The target is a thioredoxin domain-containing protein from Pseudomonadota. Its binding site is built mostly from loops, with a little helix and strand, and mixes aromatic side chains with polar and charged ones.

Target sequence: MKRAVVGFAWLLAAWGAPVGAAEPQSFTANSLAAIQAKYTGRPFILSMWSVNWCGHCITELTMLGKLAKTNKQLPLVLVATDTPEFSTAIQQTQKRLGLTRVDSWVFDDDIPERLRHAVDPAWHGELPRTYLYDAKHRREPVMGVLSEQKLKAWLKQNQ

The starting design is a helical minibinder of 89 residues: DDEDVANTSPEKLEEVARLLLEKGGIDHYGYLKRVQKASKSPEVKALFQEVFELAIAYRNSGGDPAIRAEFEAKLKELVDAYAAALAAQ

The binder's Leu20, Tyr29, Ile56 and Arg59 surround target Trp53, while its third helix meets a surface that includes target Glu85, Asp110, Pro112 and Arg116. All structures and binding effects here are computed rather than measured, and may be mistaken.

## Mutant 1: D27R

What happens when the charge of Asp27, in the binder's third helix, is reversed?

Result: Predicted affinity decreases. Asp27 forms a salt bridge with target Arg116 while lying against the like-charged Glu113. Arginine might suit that glutamate but would repel Arg116, although the mutant's placement is too uncertain to confirm either effect.

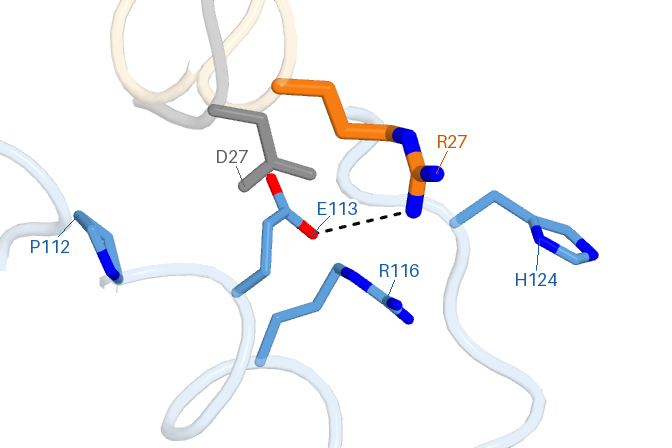
D27R beside target Glu113 and Arg116, with the old side chain gray, the new one orange and target residues blue. Here and below, any dashes link polar atoms that lie close in one sampled model; the description keeps to bonds found in a majority of the models.

## Mutant 2: D27S

How does a small, neutral serine fare at the same position?

Result: The mutant is predicted to bind more weakly than the starting design. No reliable pose emerges, but losing the salt bridge to target Arg116 plausibly outweighs any relief from Glu113.

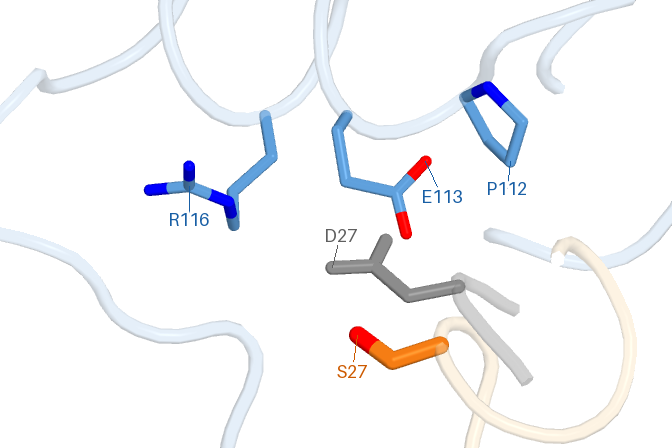
D27S with target Pro112, Glu113 and Arg116.

## Mutant 3: Y82K

What does lysine do in place of Tyr82, in the binder's fifth helix?

Result: Predicted affinity increases, and this mutant becomes the running best. Neither residue makes steady contact with the target, so the contacts do not explain the gain.

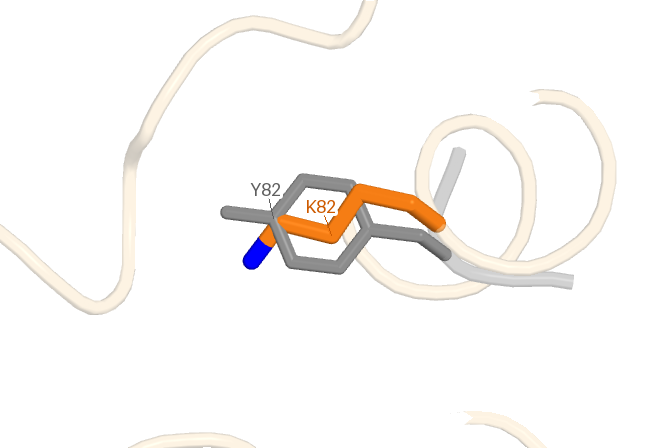
Y82K, with no target residue near enough to draw.

## Mutant 4: I26T

What if Ile26, in the binder's third helix, becomes a polar threonine?

Result: Binding is predicted to be weaker than for the running best. Isoleucine rests against target Thr81, Asp82 and Pro112. Threonine loses the Asp82 contact but hydrogen-bonds to the backbone and side chain of Thr81, which apparently does not repay the lost nonpolar packing.

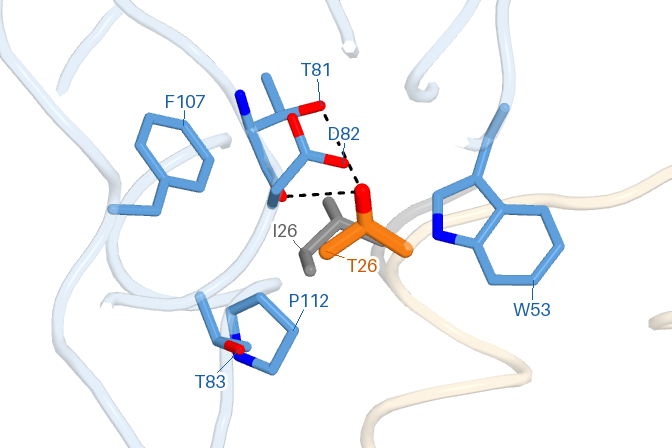
I26T among target Thr81, Asp82, Phe107 and Pro112.

## Mutant 5: Y29F/A55S

What follows from removing a hydroxyl at binder position 29 and adding one at 55?

Result: Predicted affinity decreases sharply. Tyr29, in the third helix, lies against target Trp53, Thr83 and Phe86 and hydrogen-bonds to Glu85, while Ala55, in the fourth, has no steady contact. Phenylalanine cannot make that bond, but with paired edits and an uncertain pose, this mutant singles out neither.

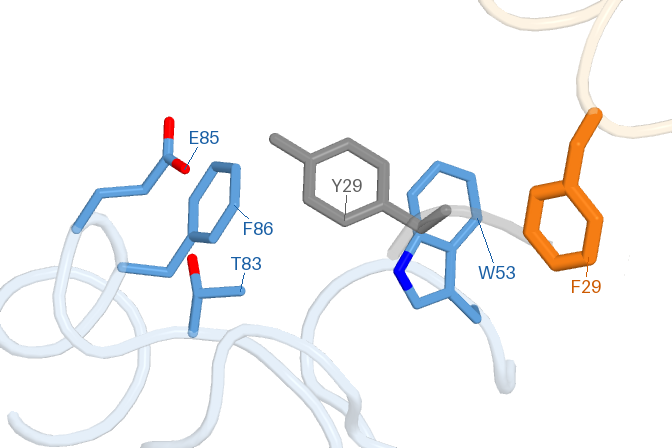
Y29F, laid onto the earlier design's pose, near target Trp53, Glu85 and Phe86.

## Mutant 6: D27L

How does the interface respond to a hydrophobic leucine at binder position 27?

Result: The mutant is predicted to bind far more weakly. It cannot be placed with confidence. Leucine resembles aspartate in shape, but probably leaves the charges of target Glu113 and Arg116 facing a nonpolar group.

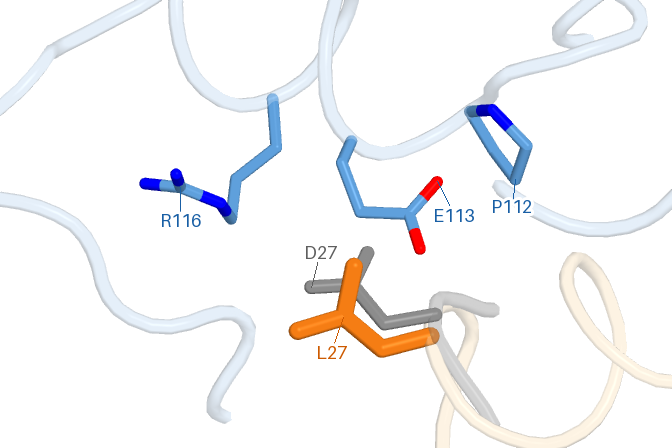
D27L next to target Pro112, Glu113 and Arg116.

## Mutant 7: R34H

What changes when Arg34, in the binder's third helix, becomes histidine?

Result: There is a large decrease in predicted affinity. Arginine hydrogen-bonds to the backbone of target Asp110 and leans on Ile111. The shorter, mostly neutral histidine may not reach them, though its pose is unresolved.

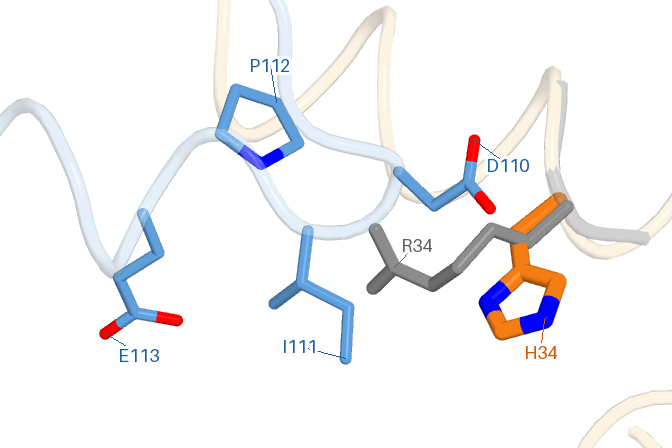
R34H near target Asp110 and Ile111.

## Mutant 8: A55S

What does serine at binder position 55 do by itself?

Result: Predicted affinity decreases steeply. Ala55 has no steady target partner and the mutant has no dependable pose, so contacts offer no explanation; serine may destabilize the helix. This edit could account for mutant 5, leaving the effect of Y29F unknown.

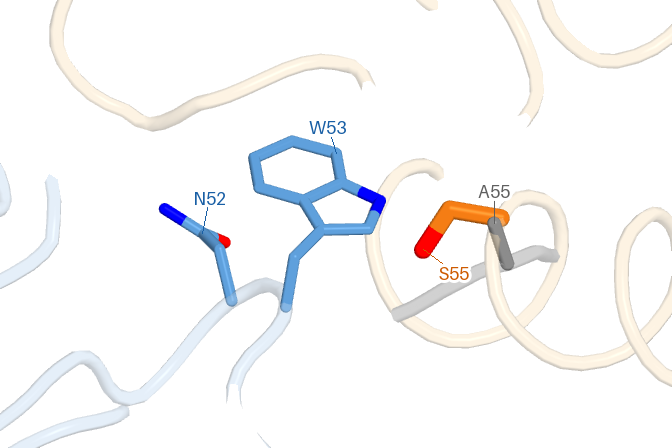
A55S with target Asn52 and Trp53.

## Mutant 9: D27N/I56Y

How does the binder fare with an amide at position 27 and an aromatic ring at 56?

Result: It is predicted to bind much more weakly. Asparagine lacks the charge that pairs with target Arg116, and tyrosine may crowd the spot where fourth-helix Ile56 meets target Asn52, Trp53 and Phe86. The pose is uncertain, and the two effects cannot be separated.

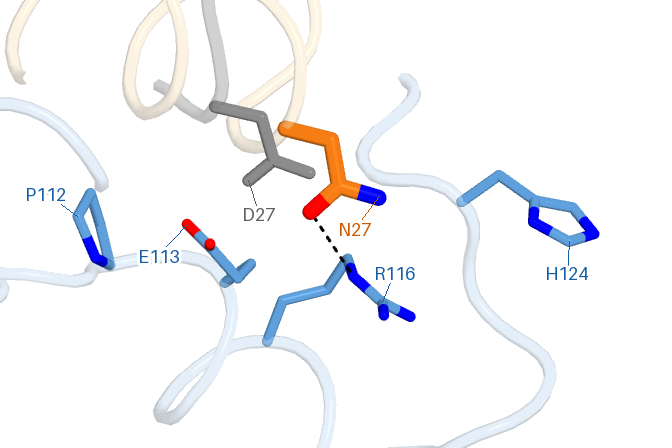
D27N beside target Glu113, Arg116 and His124.

## Mutant 10: L20F

What happens when Leu20, in the binder's second helix, grows into phenylalanine?

Result: Predicted affinity decreases. Both residues touch target Trp53, but binder Tyr29 now loses its hydrogen bond to target Glu85 and its contact with Phe86, while binder Ile26 trades target Asp82 for Trp123. The larger ring seems to shift the interface.

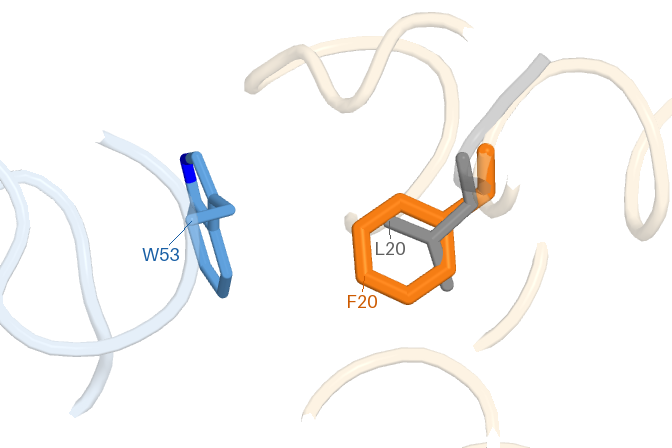
L20F beside target Trp53.

## Mutant 11: R59F

What is the effect of phenylalanine in place of Arg59, in the binder's fourth helix?

Result: Predicted affinity is essentially unchanged, and the edit is not kept. The ring still lies against target Trp53 but lacks arginine's hydrogen bond to its backbone, suggesting that the bond is dispensable or compensated. Binder Ile26 again exchanges target Asp82 for Trp123.

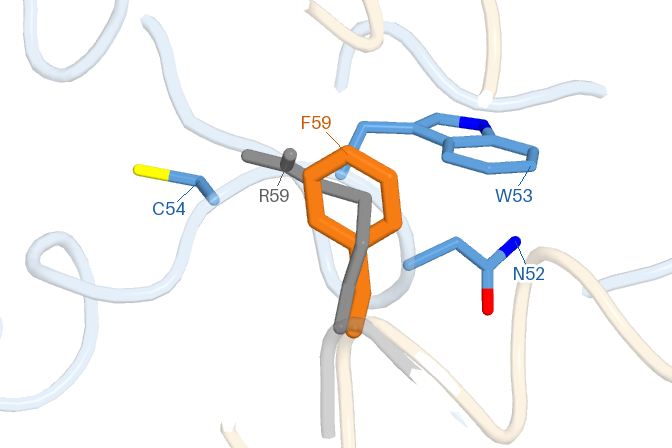
R59F with target Asn52, Trp53 and Cys54.

## Mutant 12: I26L

How does leucine compare with its isomer, isoleucine, at binder position 26?

Result: The mutant is predicted to bind far more weakly. Isoleucine fits against target Thr81, Asp82 and Pro112, whereas leucine yields no trustworthy pose. With the milder loss for threonine, this suggests that branching next to the backbone matters alongside hydrophobicity.

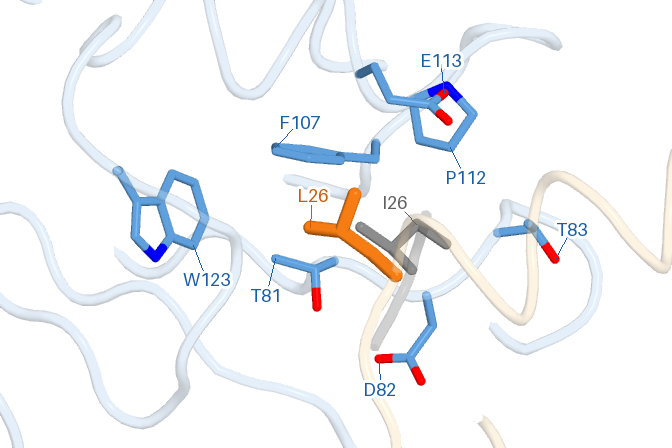
I26L among target Thr81, Asp82, Phe107 and Pro112.

## Mutant 13: R34E/N60H

What comes of reversing the charge at binder position 34 while placing histidine at 60?

Result: Predicted affinity decreases greatly. Glutamate cannot donate arginine's hydrogen bond to the backbone of target Asp110 and may repel its side chain. Asn60, in the binder's fourth helix, only grazes target Val51 and Asn52. The new contacts are unclear, and neither edit is isolated.

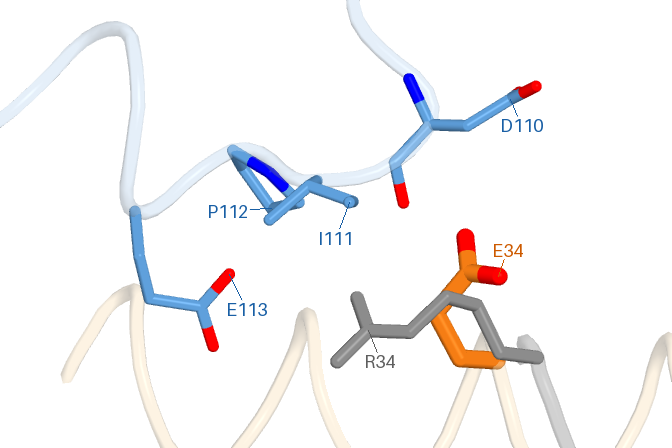
R34E near target Asp110, Ile111 and Glu113.

## Mutant 14: Y29M

What if a flexible methionine replaces binder Tyr29?

Result: Weaker binding is predicted. Methionine keeps the contact with target Trp53 but loses Thr83, Phe86 and the hydrogen bond to Glu85, and binder Ile26 swaps target Asp82 for Trp123. Tyrosine's ring and hydroxyl appear to span this patch better.

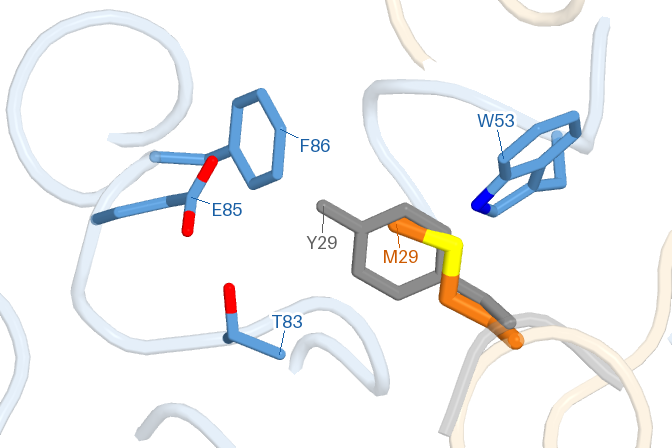
Y29M with target Trp53, Thr83, Glu85 and Phe86.

## Mutant 15: D27E

How does a longer acidic side chain behave at binder position 27?

Result: The mutant is predicted to bind more tightly, so D27E joins Y82K in the running best. Glutamate remains close to target Glu113 and keeps the salt bridge with Arg116, now also resting against that arginine. The extra methylene probably improves the fit while preserving the charge.

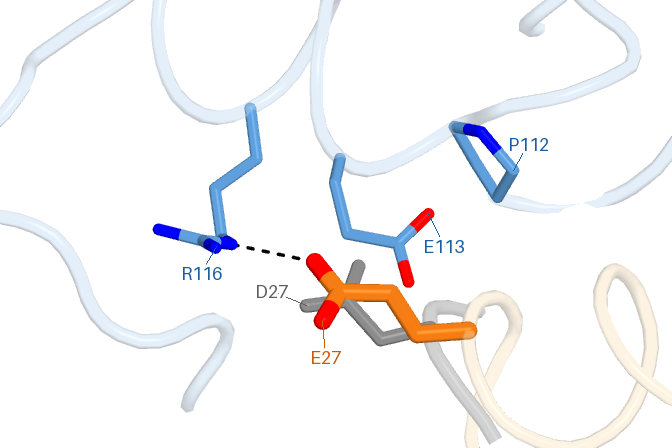
D27E beside target Pro112, Glu113 and Arg116.

## Mutant 16: V16E/N60K

What do two new charges do, in the binder's second and fourth helices?

Result: Predicted affinity increases, and both edits enter the running best. Position 16 has no steady target contact before or after. Lys60 brushes target Val51 and Asn52, where Asn60 has no lasting contact in the preceding best. So faint a touch hardly explains the gain, and credit belongs to the pair.

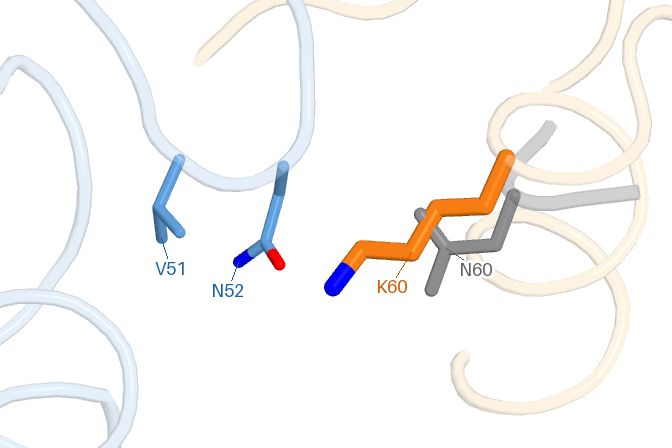
N60K near target Val51 and Asn52.

## Mutant 17: L20S

What happens when binder Leu20 shrinks to serine?

Result: Predicted affinity decreases sharply. Leucine sits against target Trp53, while serine makes no stable contact, probably leaving part of the indole ring uncovered.

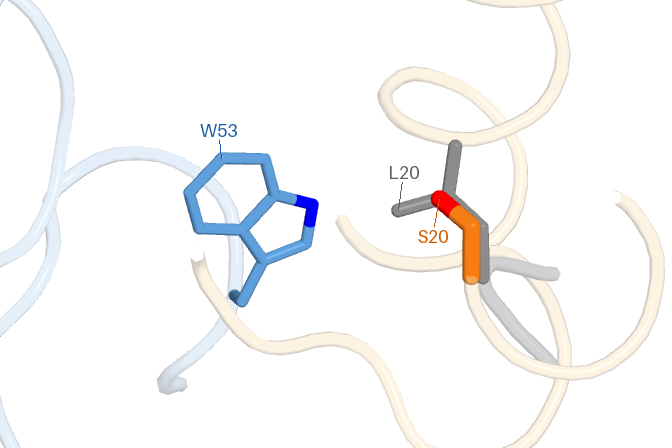
L20S with target Trp53.

## Mutant 18: G25S

What does adding a side chain at Gly25, in a binder loop, do?

Result: The mutant is predicted to bind much more weakly. Glycine lightly touches target Trp53, and serine has no steady contact. Meanwhile binder Ala55 gains contact with that tryptophan, and binder Arg59 hydrogen-bonds to its backbone. These changes hardly explain the loss; the loop may need a conformation that favors glycine.

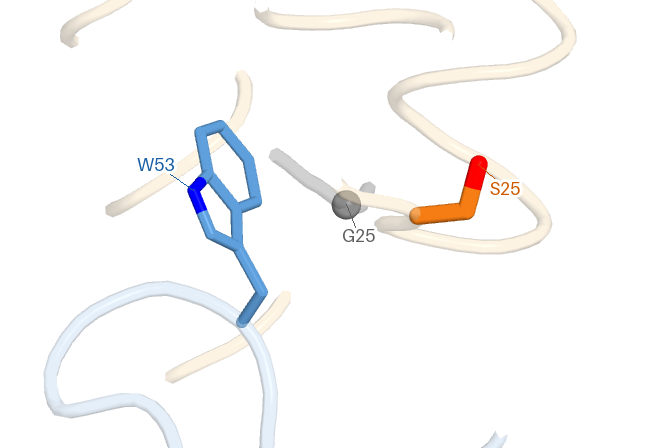
G25S near target Trp53.

## The overall best

Mutant 16, carrying V16E/D27E/N60K/Y82K, is the overall best and is predicted to bind far more tightly than the starting design.

Final sequence: DDEDVANTSPEKLEEEARLLLEKGGIEHYGYLKRVQKASKSPEVKALFQEVFELAIAYRKSGGDPAIRAEFEAKLKELVDAKAAALAAQ

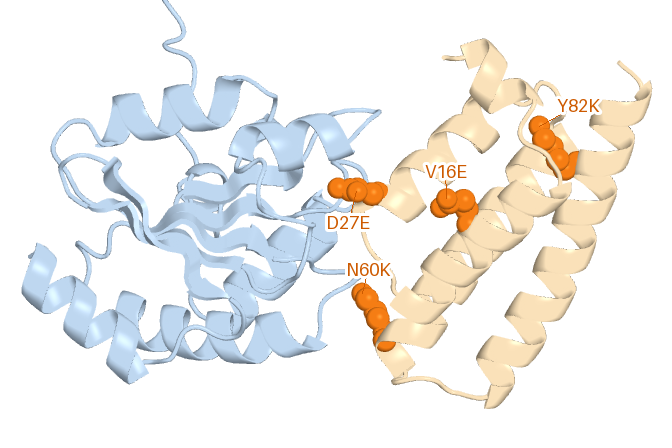
The final complex, with the target pale blue, the binder pale orange and side chains that differ from the start as orange spheres.

## What the target wants

The predictions favor surrounding target Trp53 with the binder's Leu20, Tyr29, Ile56 and Arg59. Position 20 does best with a medium-sized hydrophobic residue, and 29 with a tyrosine that also reaches target Glu85, while 59 accepts arginine or phenylalanine. Against target Thr81 and Pro112, binder position 26 prefers the nonpolar, beta-branched isoleucine.

On the charged side, they favor an acid at binder position 27, preferably glutamate, for target Arg116, and arginine at 34 for the backbone of target Asp110. Binder Lys33 and Lys37 form salt bridges with target Glu85 and Asp110 respectively, though no mutant tests them.

The predictions argue against removing the binder's negative charge at 27, enlarging or shrinking Leu20, reshaping Ile26, or putting serine in place of Gly25 or Ala55, even though those last two have little contact with the target.